A nanobody against a Micrococcales helix-turn-helix protein

The nanobody covered a surface formed by several helices and the loops between them, in a helix-turn-helix protein from Micrococcales. Exposed hydrophobic side chains lay there among polar and charged ones. All structures and outcomes described here were computed, and none was checked by experiment.

Target sequence: MARSRVSDADREFGQHLGEYLRDVRTSAKLSAQQVAEASSLSIDTVRSIETGRIKAPSFFTVAHIASALGLGLDQIRDAIEVRQAGRRS

Starting nanobody: QVQLQESGGGLVQAGGSLRLSCAVSGSIYSIINMGWYRQAPGKQREFVASIASGGLTNYRDSVKGRFTISRDNAKNTVYLQMNSLKPEDTAVYYCNADVFLPRGPAPIYDYWGQGTQVTVSS

In silico complex, binder last:
Amino acid sequence: MARSRVSDADREFGQHLGEYLRDVRTSAKLSAQQVAEASSLSIDTVRSIETGRIKAPSFFTVAHIASALGLGLDQIRDAIEVRQAGRRS
Amino acid sequence: QVQLQESGGGLVQAGGSLRLSCAVSGSIYSIINMGWYRQAPGKQREFVASIASGGLTNYRDSVKGRFTISRDNAKNTVYLQMNSLKPEDTAVYYCNADVFLPRGPAPIYDYWGQGTQVTVSS
């Protein structure tokens, strides 16, 4: 990713994405290392997505993590929408 | 209503085998994880094995190579094949599942079965 500017809305979306992925991973009793290996990513990448340091991860990165966790992409979008709605109310 | 039903426990001699099953009934959106825990009298419940929706597994070190967890997604059922059983494996085995309910993919709910006794005699 070049030096593109991330909006506040995109930053919030990335944060909710990371929190959701971490919640699912920990509920699945999986370590970040296990997910990294199953996703063909570094452990630092997985951790950076979960914490929100990577605010706009690529579609392929998210898809690989989702596959390792057994998640559908539409499921992830719906969950993030719920988190954003709860945050505004 | 979501319920977990264990079966397959019993009495077996050391070195023997048992296969535990746990079926999830009730309306769910999806299963995140299923697994087995065990508790011997006077001890804390301890993790035995788990299998995530994506297929990744984890085992307690003391059961690796002897126990195998697997699942049948069509039946929402998890199995624990227990081979080379030892007296120290004697415990009540509890099935656990983390799920999403029909409302959608959040929040996560945690359910437990009633337990099934496994007794390994020497």

Numbering runs sequentially along each chain, without an antibody scheme. Each candidate was built on the best design so far, called the reference, and every mutation was in the nanobody.

The first candidate combined Y29N, N96Y and D98Q. Y29 in CDR1 had rested on target Q75, while in CDR3, N96 grazed target K29 and D98 formed a salt bridge with it. The candidate ranked worse. Q98 hydrogen-bonded to the backbone of target S27, but N29 and Y96 found no steady partner. Lost contacts elsewhere, including the hydrogen bond from CDR2 residue N58 to target Q34, may have contributed.

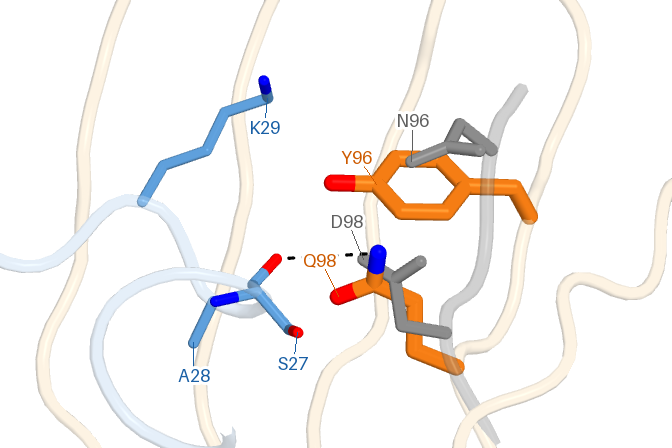
D98Q and N96Y near target S27, A28 and K29, with old side chains gray, new ones orange and target residues blue. Dashes in these pictures mark polar contacts in a single prediction; a bond that most other predictions lack is treated as absent in the text.

Y29W came with S53R, which replaced a CDR2 serine that brushed target L69 and G70. Predicted affinity decreased sharply, and no reliable binding arrangement emerged. Either larger side chain might have been hard to accommodate.

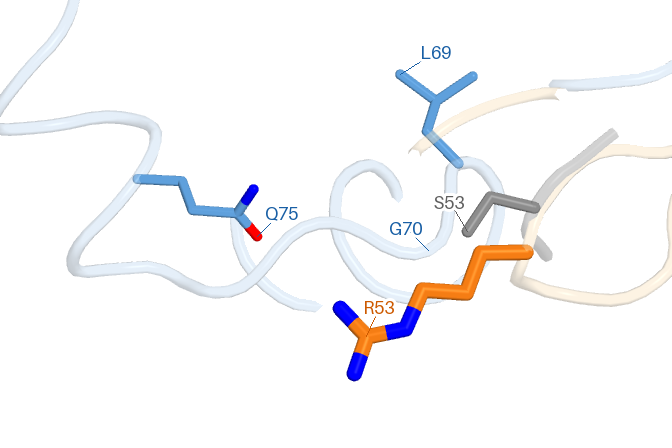
S53R near target L69, G70 and Q75.

D98A, R103S and A106T all lay in CDR3. Of the old residues, only D98 had steady contacts, with target S27 and K29. The modelled interaction got stronger, and this became the reference. A98 only skimmed target S27, S103 stayed free, and T106 reached target V82. The salt bridge was thus dispensable here, perhaps because an exposed ion pair gains little over hydration.

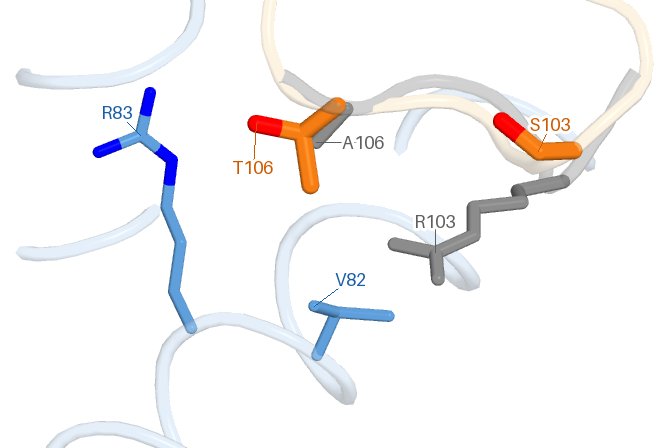
A106T and R103S near target V82 and R83.

I32Y and N58H altered two contact residues. I32 in CDR1 lay against target S27 and A28, and N58 hydrogen-bonded to target Q34 and the backbone of target K29. The candidate ranked far worse and could not be placed with confidence. Tyrosine may have crowded the helix, or histidine may have failed to reproduce the amide's geometry.

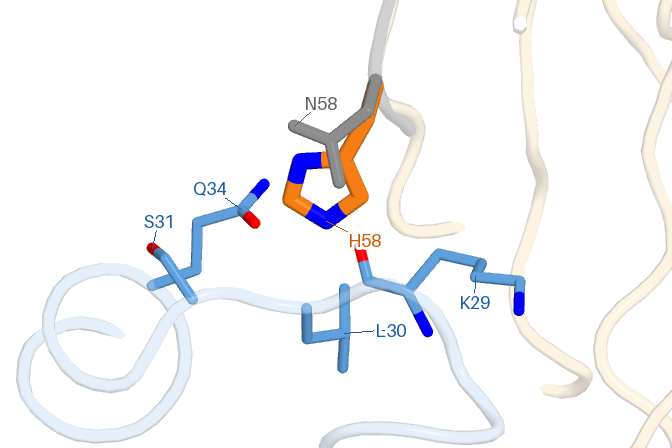
N58H, laid onto the reference pose, near target K29, L30, S31 and Q34.

Next came Y29T, I32V, S50E and F100M. Besides the CDR1 contacts, these affected S50, against target K29, and F100, against target Y20, L71 and Q75. The set was predicted to destabilize the complex severely. With no dependable structure, thinner hydrophobic packing was only one possible cause.

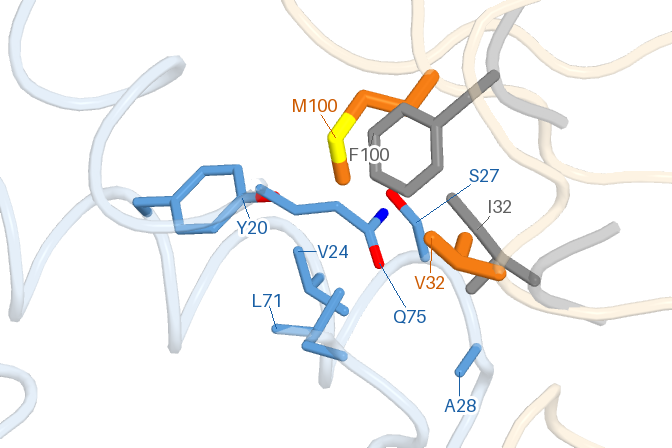
F100M and I32V near target Y20, V24, S27, A28, L71 and Q75.

S53G and L56Q in CDR2 were joined by F100L and I108M in CDR3. L56 had touched target L30 and A38, and I108 had lain along target D23, V24 and S27. This candidate greatly underperformed in silico, and its placement was uncertain. Reshaping three hydrophobic contacts together may have spoiled the fit.

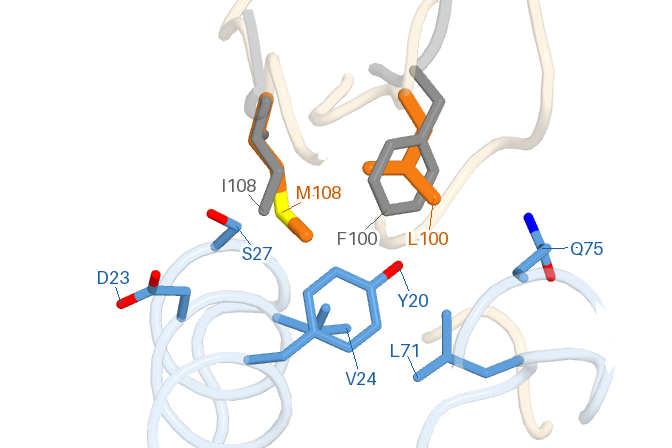
I108M and F100L near target Y20, D23, V24, S27, L71 and Q75.

A52F and S53N changed neighbors in CDR2, where A52 sat against target L30 and S53 beside the target loop at G70. The modelled interaction got much weaker. Yet F52 touched target V24, R25, A28, L30 and L69, and N53 hydrogen-bonded to the backbone of target G70. These added contacts did not explain the result, although the ring may have been too bulky.

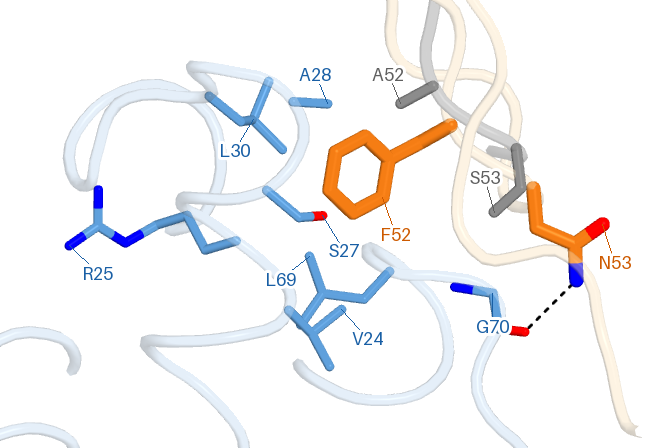
A52F and S53N near target V24, R25, S27, A28, L30, L69 and G70.

S50L and A98G replaced small residues beside target K29 and S27, respectively. Predicted affinity fell steeply. L50 met target A28 instead, G98 had no steady contact, and nanobody A52 and N58 lost their holds on target L30 and Q34. Leucine may have displaced CDR2, or glycine may have loosened CDR3.

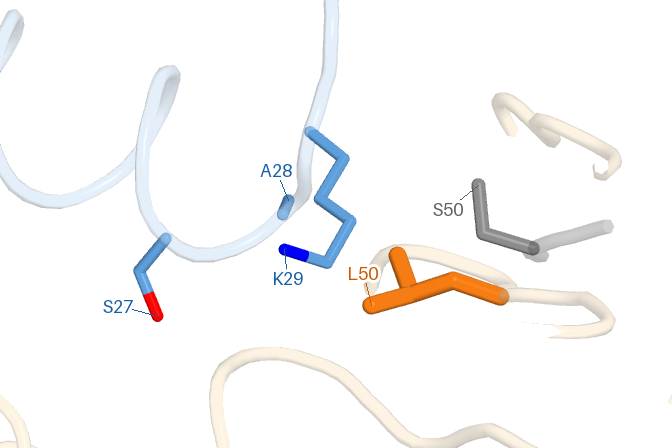
S50L near target S27, A28 and K29.

P107E and D110E changed CDR3 residues that had no steady partners. The candidate ranked better and became the reference. E107 stayed free and E110 just reached target K29. Meanwhile, nanobody P105 switched its backbone hydrogen bond from target Y20 to Q75, and T106 settled on target D78 and A79. Removing a proline may have let the loop seat differently.

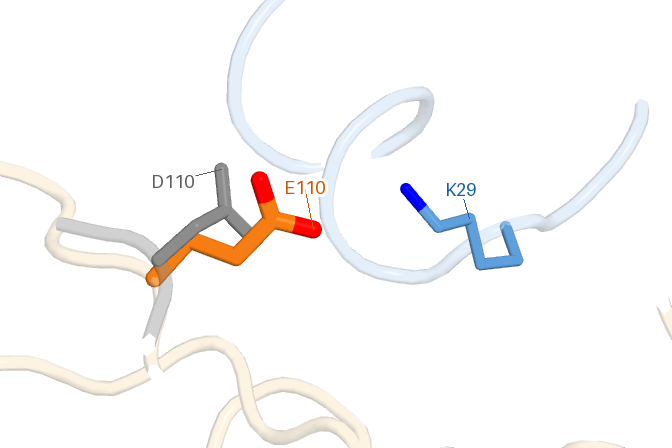
D110E near target K29.

S30R in CDR1 and P102S in CDR3 also replaced residues without lasting contacts. Predicted affinity decreased. R30 hydrogen-bonded to target Q75 and the backbone of target G70, while S102 stayed free. Nanobody N33 lost contact with target K29, and I108 with target D23, which may have offset the new bonds.

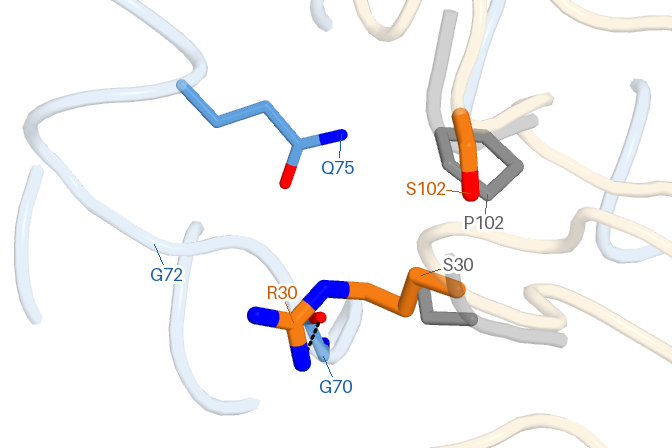
S30R and P102S near target G70, G72 and Q75.

S30R was then paired with G54V, at a CDR2 glycine that likewise lacked a steady partner. The ranking was essentially unchanged, and the reference was kept. R30 again bonded to the backbone of target G70, and V54 brushed target S67 through G70. These peripheral contacts apparently brought little net benefit.

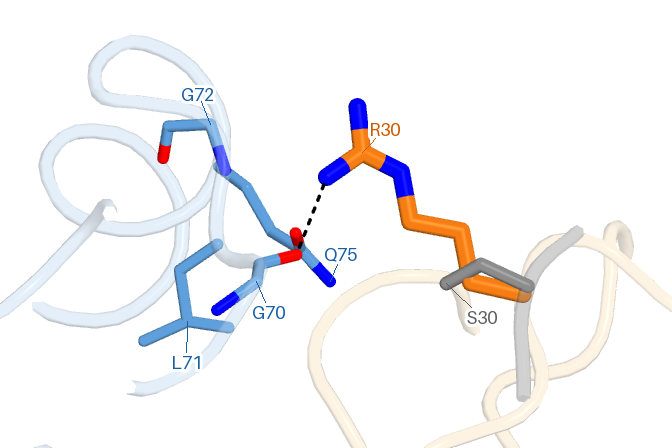
S30R near target G70, L71, G72 and Q75.

Another candidate carried S50T, G54V, L56V and T106S. S50 had touched target K29, L56 target L30, and T106 target D78 and A79. It outperformed the reference in silico and replaced it. T50 and V56 kept their partners, and V54 again made light contact. S106 lay against target Q75 and A79, with its backbone hydrogen-bonded to target Y20. These modest size changes may have refined the fit, though none could be credited alone.

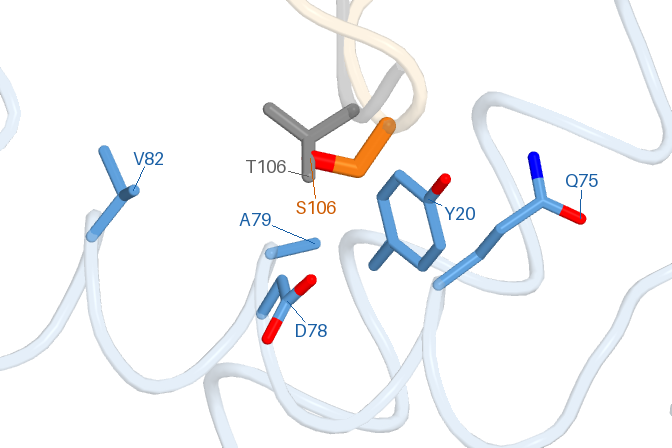
T106S near target Y20, Q75, D78, A79 and V82.

N33D and A52T followed. N33 in CDR1 had touched target A28 and K29 and hydrogen-bonded to the A28 backbone, while A52 adjoined target L30. The candidate ranked far worse, with no trustworthy arrangement. Aspartate lacks asparagine's side-chain hydrogen-bond donor, and threonine may have crowded the target leucine.

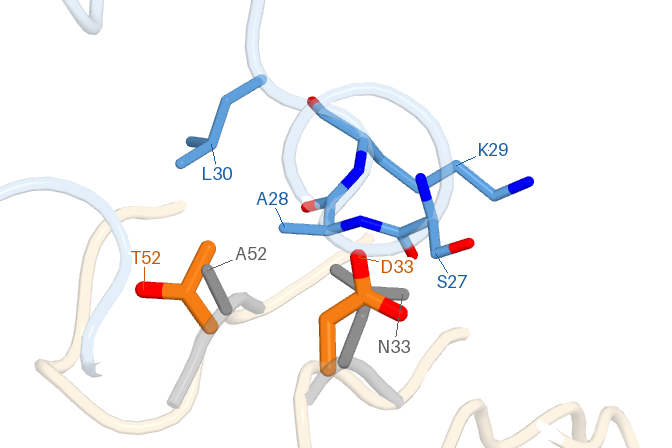
N33D and A52T, laid onto the reference pose, near target S27, A28, K29 and L30.

Y29R, T50A, N58S and F100M were tried together. Y29 by then only grazed target Q75, T50 and N58 engaged target K29, and F100 covered target L71 and Q75. The modelled interaction weakened greatly. R29 gained a salt bridge with target D74, but A50 and M100 made only faint contact. S58 still bonded to target Q34, but the backbone bonds to target K29 and A28 disappeared. Those losses probably outweighed the ion pair.

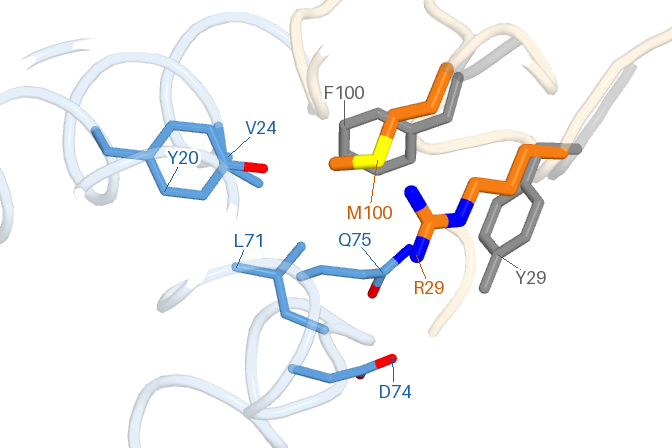
F100M and Y29R near target Y20, V24, L71, D74 and Q75.

S30R was combined with N33G and S106A, removing the amide that bonded to target A28 and the hydroxyl beside target Q75 and A79. The combination was predicted to destabilize the complex. R30 bonded to target Q75, nanobody E110 formed a salt bridge with target K29, and A106 kept the serine's contacts. G33 scarcely reached target A28, making the lost asparagine the likeliest cause.

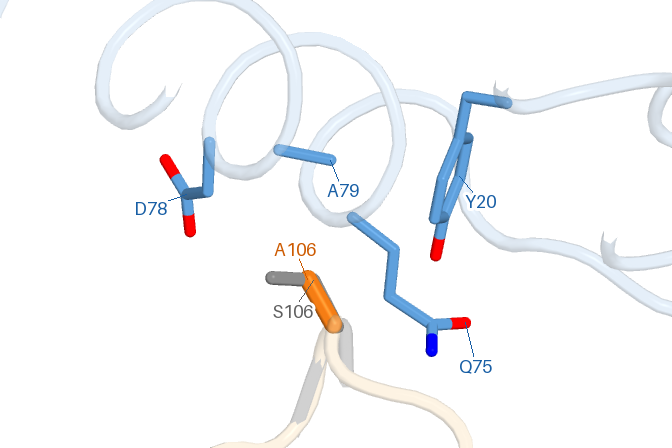
S106A near target Y20, Q75, D78 and A79.

T50V, F100W and I108A changed the residues facing target K29, L71 and V24, respectively. Predicted affinity dropped markedly, and no convincing complex was obtained. Tryptophan may have been too large and alanine too small, while valine removed a hydroxyl.

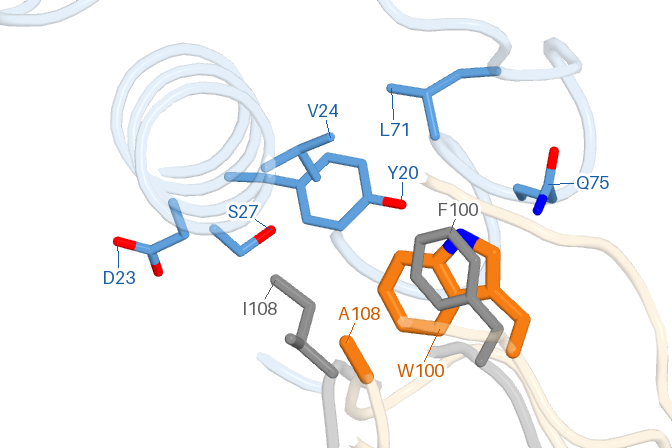
F100W and I108A near target Y20, D23, V24, S27, L71 and Q75.

The best design overall carried S50T, G54V, L56V, D98A, R103S, A106S, P107E and D110E. It ranked far better than the start, and its interface was predicted with confidence.

Final nanobody: QVQLQESGGGLVQAGGSLRLSCAVSGSIYSIINMGWYRQAPGKQREFVATIASVGVTNYRDSVKGRFTISRDNAKNTVYLQMNSLKPEDTAVYYCNAAVFLPSGPSEIYEYWGQGTQVTVSS

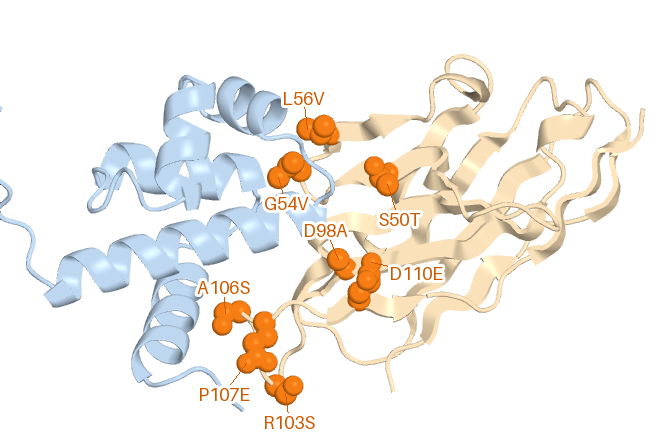
The final complex, with the target pale blue, the nanobody pale orange and side chains that differ from the start as orange spheres.

Against this target, the predictions favored a hydrophobic fit combined with hydrogen bonds to exposed backbone. Nanobody I32 and I108 covered the target helix from D23 to A28, and F100 covered target L71 and Q75. N33 and N58 supplied amides for the backbone of target A28 and K29, with N58 also reaching target Q34. Every candidate that altered one of these five nanobody residues ranked lower, although always with other mutations present.

Compact side chains were favored around them: T50 against target K29, A52 and V56 against target L30, and A98 against target S27. The CDR3 backbone at P105 and S106 bonded to target Q75 and Y20. The predictions argued against bulk at nanobody positions 52 and 53, and against trading the central packing or backbone hydrogen bonds for peripheral salt bridges.